The starting design was an 83-residue helical minibinder that lay with its first helix across the target, a GmrSD restriction endonucleases N-terminal domain-containing protein (possibly a single domain of it).

Target sequence: MSTRIPQPIIKFSESGVMISDLVDKRHGYTAEDYPWARKMLGKFPIPTWQRDSVWTLKQKVSFIESCYLGYDIGSIVVNGYLDLDDNTLAEYSDCLIDGQQRVEALLDYTSDKFKVFGFYYSELERSEQSRFLYRELGKRTTDCFDERKLKVVYNHLNFSGTNHLESERA

Starting design: MSKEGRTERQKKRLKNKVQNRAEILMDYLEDEVEKLRASGEDLEYADILQKQYDFAKEKYDNLTNEEADEKLEMVESIMKELV

In silico complex, binder last:
């Protein structure tokens, strides 16, 4: 019998991901595998219905500071992948469902787009860079290849909390 | 299907992950060894770290897709100890 409380829309597993896994330029993910994506953000294909990141420079700097200082830096949400019989990937494989701003901040910082604590990333000693890259974020992974469910999950994660622009859900 | 049901894509992704983590470890070790030797501080520890670097370089420079499963746990364990 149906209940008054809905069932979970989607299931996911929880794990960690190192910053290095998010910013590695030699990741081997190629845009040709994701013809449905409007762009690649690092290794992550971004669906056409996801909006661009809206973090200011100040927000990006604050996030990187939190990474160094050991504050909780949250989780990203990613989709798994499904190999099809023709050696292609199912639509929405590997997409980044939540965490665009954080991933963009990490990519920008490790590409020397801005300073944190007075230094560009490339100015750090190699061991300091290694310690940064070793830090983990949470990662939640789902296996969902239904566009409608993905959009619902995306909207809930990105527009229902308090970590968005103040005007977003007017 | 290849070894243990992994596709060629799964093997390649795992290999890249292991290589990336091994490079981070080697960068850390090389820099720490350089600093210890330059300062003259704790040269015995510097030699221990150098052996870890040499071991990592030998094990991970020629990593094959098949080896990647075995070596992910190893590199992660070393990283937890040192980084």
């Amino acid at each position: 019998m149906s209940t008054r409380i809905p069932q979970p829309i989607i299931k996911f597993s929880e794990s960690g991901v190192m910053i290095s896994d998010l910013v590695d330029k030699r990741h081997g993910y190629t845009a040709e595998d994701y013809p449905w994506a409007r762009k690649m953000l690092g290794k992550f294909p971004i669906p056409t219905w996801q909006r661009d990141s809206v973090w200011t420079l100040k927000q990006k700097v604050s996030f990187i500071e939190s990474c160094y200082l050991g504050y909780d830096i949250g989780s990203i949400v990613v989709n798994g992948y499904l190999d099809l019989d023709d050696n292609t990937l199912a639509e929405y494989s590997d997409c980044l469902i939540d965490g665009q701003q954080r991933v963009e901040a990490l990519l920008d910082y490790t590409s020397d787009k801005f300073k944190v604590f007075g230094f560009y990333y490339s100015e750090l000693e190699r061991s300091e860079q290694s310690r940064f890259l070793y830090r983990e974020l949470g990662k939640r992974t789902t296996d969902c290849f239904d566009e409608r469910k993905l959009k619902v999950v995306y909207n809930h994660l990105n527009f229902s909390g308090t970590n968005h622009l103040e005007s977003e859900r007017a | 299907m290849s070894k243990e049901g992994r596709t060629e894509r799964q093997k390649k992704r795992l290999k890249n992950k292991v290589q990336n983590r091994a490079e981070i470890l080697m960068d850390y070790l090389e820099d720490e060894v350089e600093k210890l030797r330059a300062s003259g501080e704790d040269l015995e520890y510097a030699d221990i770290l150098q052996k870890q670097y040499d071991f990592a370089k030998e094990k991970y420079d020629n990593l094959t897709n098949e080896e990647a499963d075995e070596k992910l746990e190893m590199v992660e364990s070393i990283m937890k100890e040192l980084v």

All structures, and every verdict on whether binding rose, fell or held, were computed rather than measured. Early in helix 1, binder R9 and R13 reached target loops bearing aspartates and tyrosines. Further along, binder I24, Y28 and several acidic residues met the target helix spanning R126 to Y134, as did M79 and V83 at the binder's C-terminal end. Each step was built on and compared with the reference, meaning the best design so far.

Step 1 made K17H and N20Q in helix 1, and the variant's affinity was estimated to be lower than that of the starting design. Binder K17 had only grazed target D21, whereas H17 hydrogen-bonded to it, and Q20 added hydrogen bonds to target S20 and D24. The salt bridge from binder E34 to target R126 gave way to one from binder D27. These mostly richer contacts did not explain the loss.

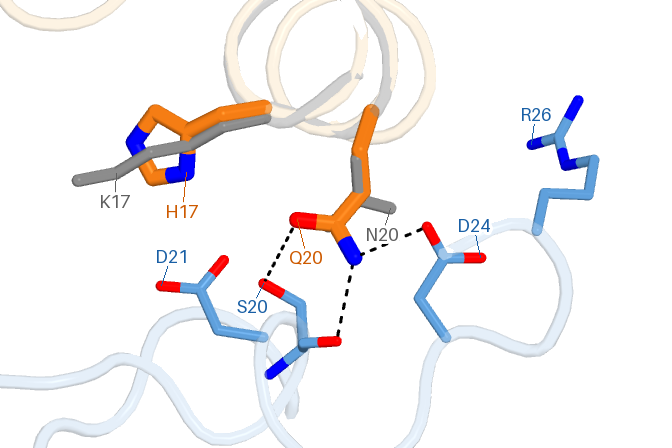
K17H and N20Q near target S20, D21, D24 and R26, with old side chains gray, new ones orange and target residues blue. In every panel, a dashed line is a polar contact in that particular model; the text goes by what most predictions agree on, which may be fewer bonds.

Upon I24V and L82V in step 2, the complex was predicted to form more readily, and this variant became the reference. Binder V24, one carbon smaller than isoleucine, stayed against target S130 and L133 but left target S20, against which binder N20 now rested. Binder Y28 gained a hydrogen bond to target R131. Valine may have let helix 1 settle better, although L82V, in helix 3 and without lasting target contact, could also have contributed.

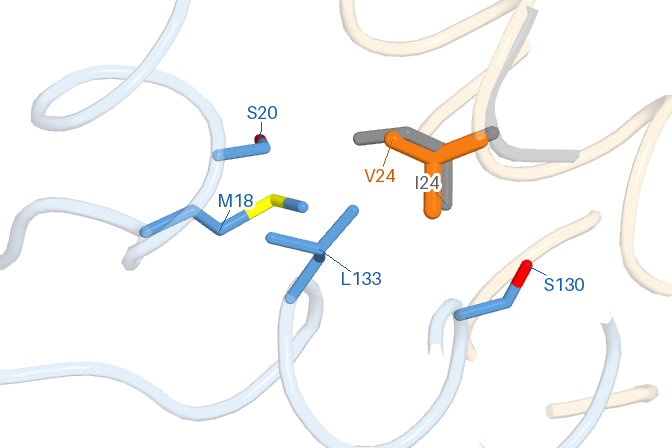
I24V among target M18, S20, S130 and L133.

In step 3, R13V and N20Y pushed predicted binding basically nowhere, and the reference stood. Binder R13 had lain against target Y29 and Y81, hydrogen-bonded to target Y34 and paired with target D94; valine touched only target G28 and Y29. Binder Y20 still covered target S20 and D24, without the asparagine's hydrogen bonds. New contacts from binder N16 and K17 may have offset these losses.

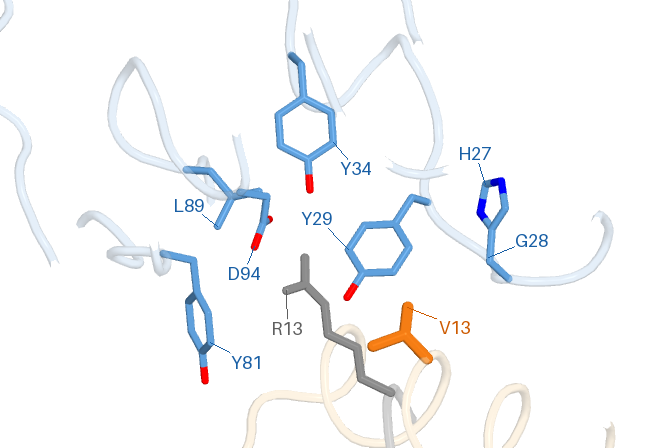
R13V with target G28, Y29, Y34, Y81 and D94.

With D27N in step 4, the binder was expected to hold the target about as firmly, and the substitution was not kept. Aspartate and asparagine alike only brushed target R126 and S130, suggesting that the charge at this helix 1 position did little.

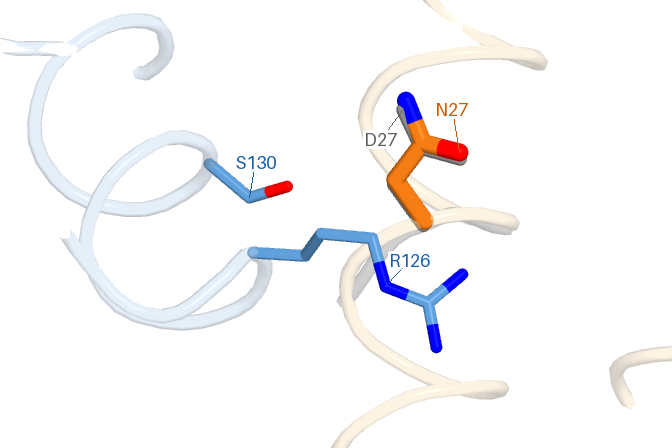
D27N beside target R126 and S130.

The computed outcome for R13P and Y28H in step 5, relative to the reference, was a large loss. The variant could not be placed reliably on the target, so its contacts were unknown. Proline lacks a backbone NH and may have distorted helix 1, while histidine may have been too short to reproduce the tyrosine's contacts with target S127, S130 and R131.

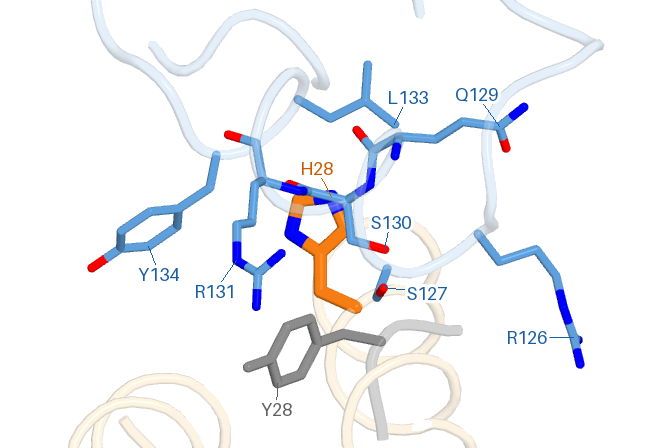
Y28H, with the variant overlaid on the reference pose, near target S127, S130, R131 and Y134.

Step 6 tried R13K with E30Q, and modelled binding dropped. Binder K13 kept the salt bridge to target D94 but lost the hydrogen bond to target Y34. Binder Q30 offered target R126 a neutral hydrogen bond in place of a salt bridge. Since losing the arginine had been tolerated in step 3, the missing charge at position 30 was a plausible cause, though not an isolated one.

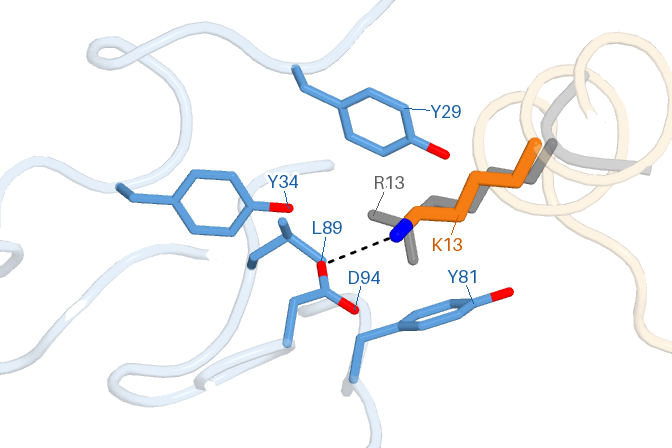
R13K with target Y29, Y34, Y81, L89 and D94.

In step 7, the affinity of the R9D and R21W variant was estimated to be far lower than that of the reference. No dependable bound arrangement emerged. Binder R9 had paired with target D83 and lain against target Y81 and L89, while binder R21 had paired with target D21. Both salt bridges were forfeited, and an aspartate facing the acidic loop would probably be repelled, but the blame could not be divided.

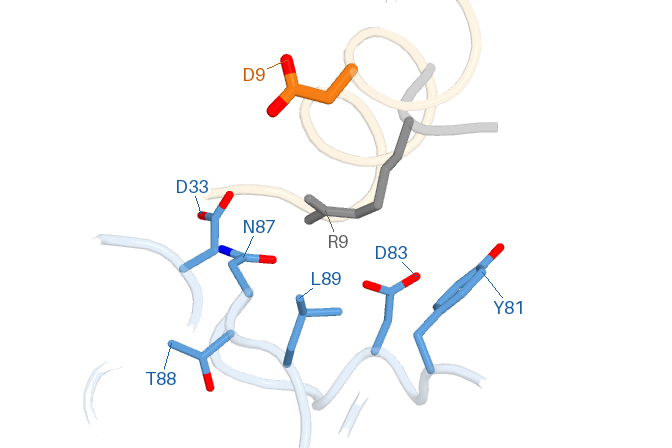
R9D with target D33, Y81, D83, N87 and L89.

Upon V24L and D27E in step 8, the complex was predicted to form less readily. The longer E27 reached target R126 for a salt bridge, but binder L24 lost target S130 and touched only L133. Binder Y28 also lost its hydrogen bonds to target S130 and R131. Leucine, which branches further from the backbone than valine, may have disturbed the fit between the helices by more than a new ion pair could repay.

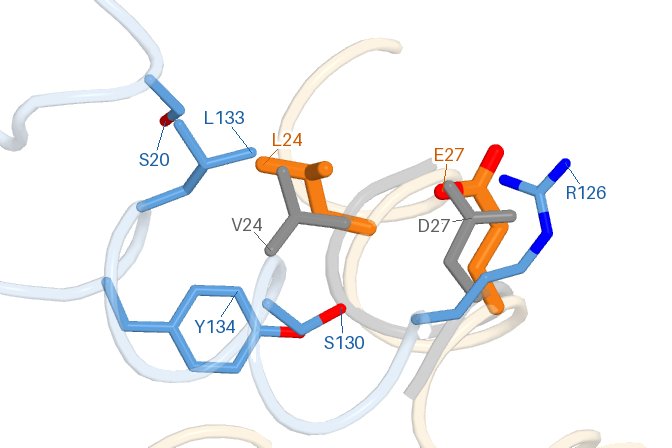
V24L and D27E with target S20, R126, S130, L133 and Y134.

In step 9, Y28T and E30D pushed computed binding sharply downward. The binder's tyrosine had stretched along target S127, S130 and R131, whereas threonine managed only a hydrogen bond to S130. Binder E32 also let go of target S127. Because binder D30 retained the salt bridge to target R126, removal of the aromatic ring looked the likelier cause.

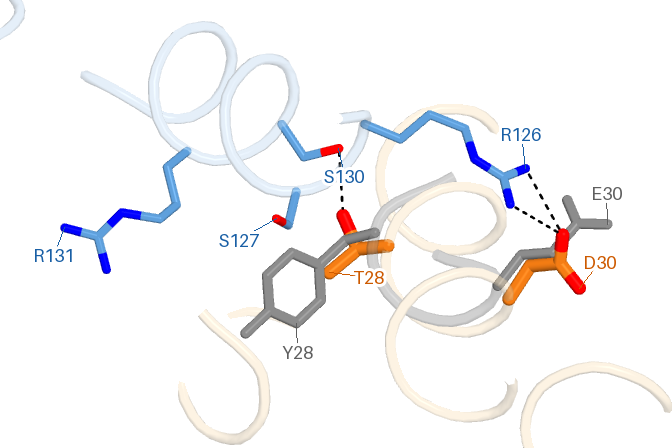
Y28T and E30D with target R126, S127, S130 and R131.

With R21H in step 10, the modelled binder held the target about as firmly, and the reference was unchanged. In the middle of helix 1, histidine stayed against target M18 and replaced the salt bridge to target D21 with a hydrogen bond and close packing. A full positive charge seemed unnecessary there.

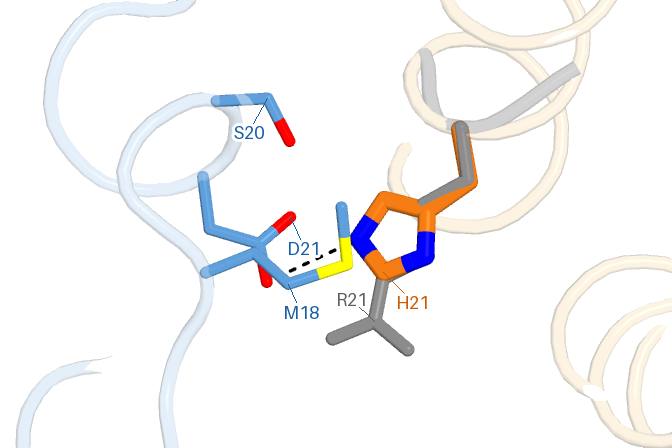
R21H beside target M18, S20 and D21.

The predicted outcome for E30D alone, in step 11, was a wash, so the glutamate stayed. The shorter acid still formed the salt bridge to target R126 and also rested against it. This pointed to Y28T as the main source of the large loss in step 9.

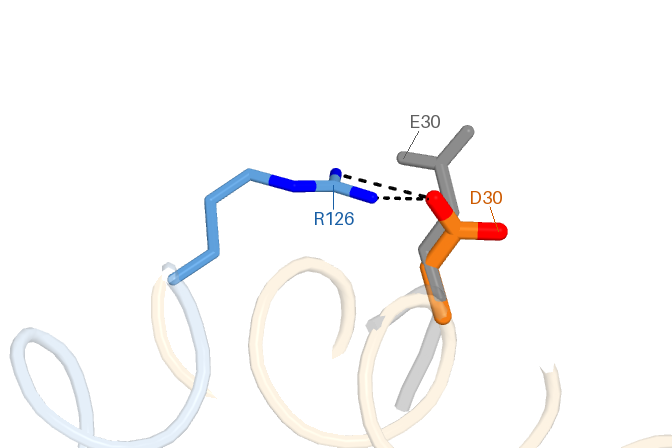
E30D beside target R126.

Step 12 tried D31R with M79S, and modelled binding fell steeply. Binder D31 had hydrogen-bonded to both the side chain and backbone of target S127, despite the like charge of target E125 nearby. Arginine lost those bonds and brought a positive charge close to target R126, whose salt bridge with binder E30 disappeared. In helix 3, binder S79 hydrogen-bonded to target Y134 but no longer reached target M18. Repulsion and lost nonpolar contact may both have counted.

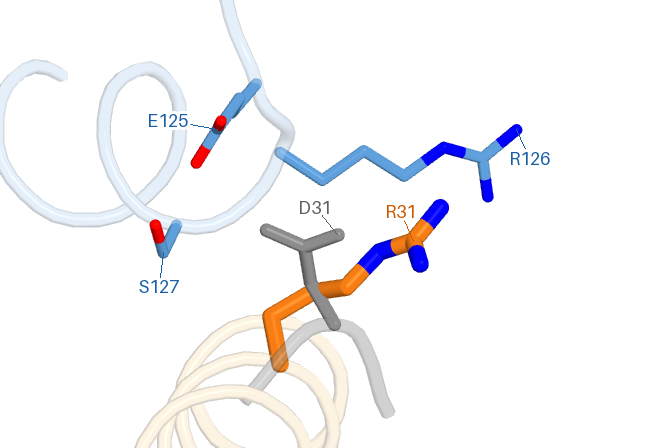
D31R with target E125, R126 and S127.

In step 13, the V24S and M79W variant's affinity was estimated to be far below that of the reference. The small, polar S24 gave up target S130 and L133 and merely skimmed target S20, while binder W79 kept target Y134 but lost M18. Binder Y28 and D31 also lost hydrogen bonds to the target helix. Either an underfilled position 24 or an oversized position 79 could have unsettled that patch.

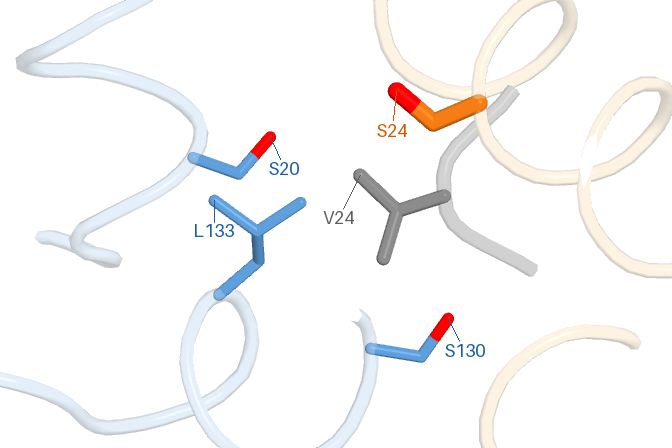
V24S with target S20, S130 and L133.

Upon V83M in step 14, the complex was predicted to form more readily, and the substitution joined I24V and L82V in a new reference. At the binder's C-terminus, valine had rested on target R131 and Y134. Methionine kept target Y134, reached target S130 and made a backbone hydrogen bond with target R131. Its longer, flexible side chain probably followed the helix surface better.

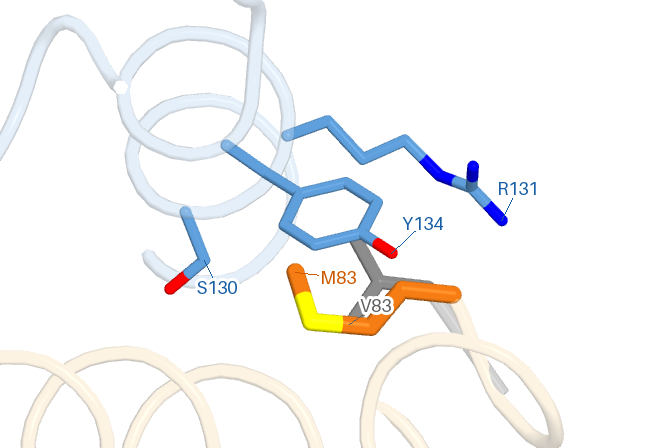
V83M with target S130, R131 and Y134.

In step 15, R21H and I78L left expected binding basically where it was, and neither was carried forward. Binder H21 again lay against target M18 and hydrogen-bonded to target D21. Position 78, in helix 3, made no persistent contact with the target as either residue.

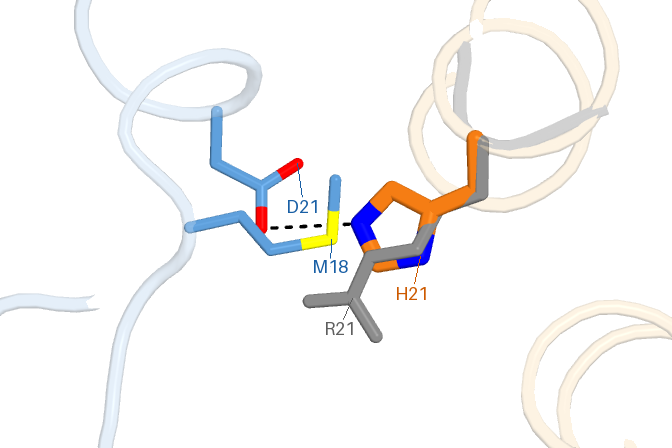
R21H with target M18 and D21.

With V24I and M83V in step 16, the binder was predicted to hold the target less firmly. Both restored starting residues. Binder I24 reclaimed target S20 as binder N20 lost its packing there, and binder V83 lost target S130 and the backbone hydrogen bond with target R131. Undoing step 14 could have been enough by itself, so isoleucine's share remained uncertain.

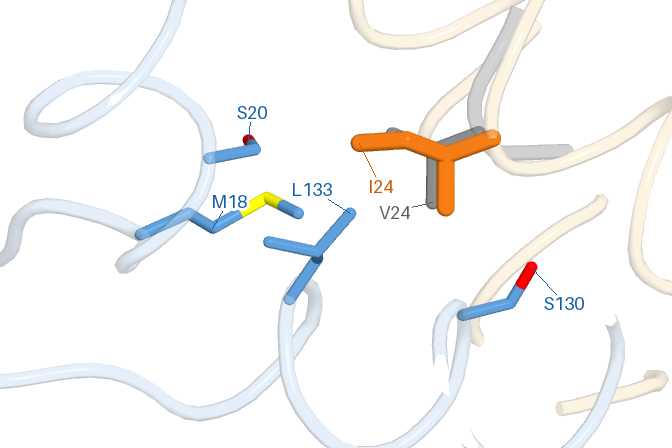
V24I among target M18, S20, S130 and L133.

The computed outcome for M83W in step 17, set against the reference, was a loss. Tryptophan spread over target S130, R131 and Y134, but the backbone hydrogen bond with R131 was gone. The rigid ring may have kept the binder's terminus from settling as it had with methionine.

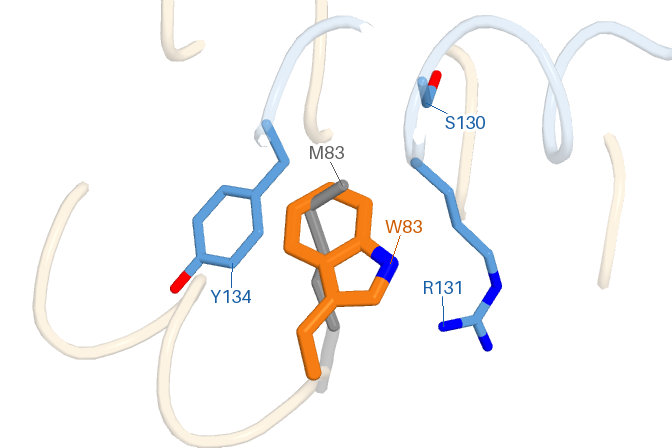
M83W with target S130, R131 and Y134.

Step 18 tried R21H with D27N, and modelled binding held steady, leaving the reference in place. Binder H21 repeated its contacts with target M18 and D21, and binder N27 stayed at the fringe of target R126, S127 and S130. Extra contacts from binder T7, Q10 and N20 brought no evident benefit. Substitutions tolerated separately were also tolerated together.

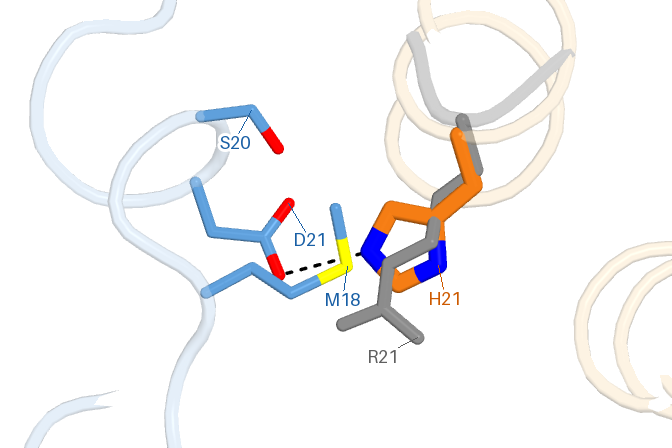
R21H near target M18, S20 and D21.

The best design overall was the one from step 14, carrying I24V, L82V and V83M. It was predicted to bind far better than the starting design, and its interface was modelled with confidence.

Final design: MSKEGRTERQKKRLKNKVQNRAEVLMDYLEDEVEKLRASGEDLEYADILQKQYDFAKEKYDNLTNEEADEKLEMVESIMKEVM

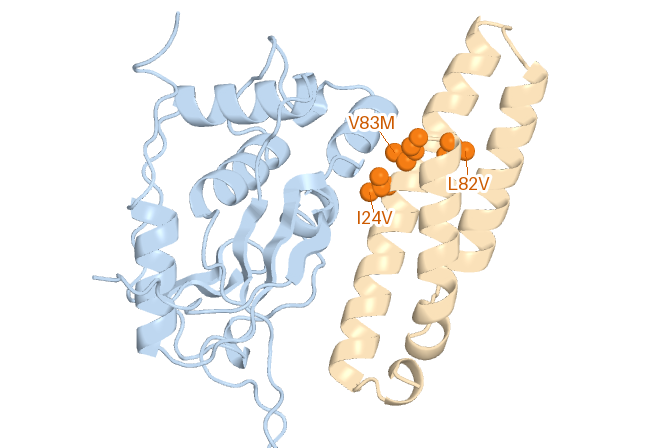
The whole final complex, with the target pale blue, the binder pale orange and side chains that differ from the start as orange spheres.

Taken together, the predictions favored a close fit to the target helix from R126 to Y134. On the binder, that meant a compact nonpolar valine at 24, tyrosine at 28 and a flexible methionine at 83, where valine and tryptophan both did worse. The best design also kept an acid at 30 for target R126 (either length served), aspartate at 31 for target S127, and methionine at 79 for target M18 and Y134. Toward the target's acidic loops it kept binder R9 and R13, though R13 was replaceable in one pairing. Binder position 21 accepted histidine, 27 asparagine and 78 leucine, all without predicted gain.

The predictions disfavored variants with reversed charge at binder 9 or 31, proline within helix 1, a neutral residue at 30, leucine or serine at 24, a smaller residue at 28, or serine or tryptophan at 79. These warnings all came from paired substitutions, so they were less certain than the preference for methionine at 83. Added hydrogen bonds or salt bridges alone were a poor guide to predicted binding.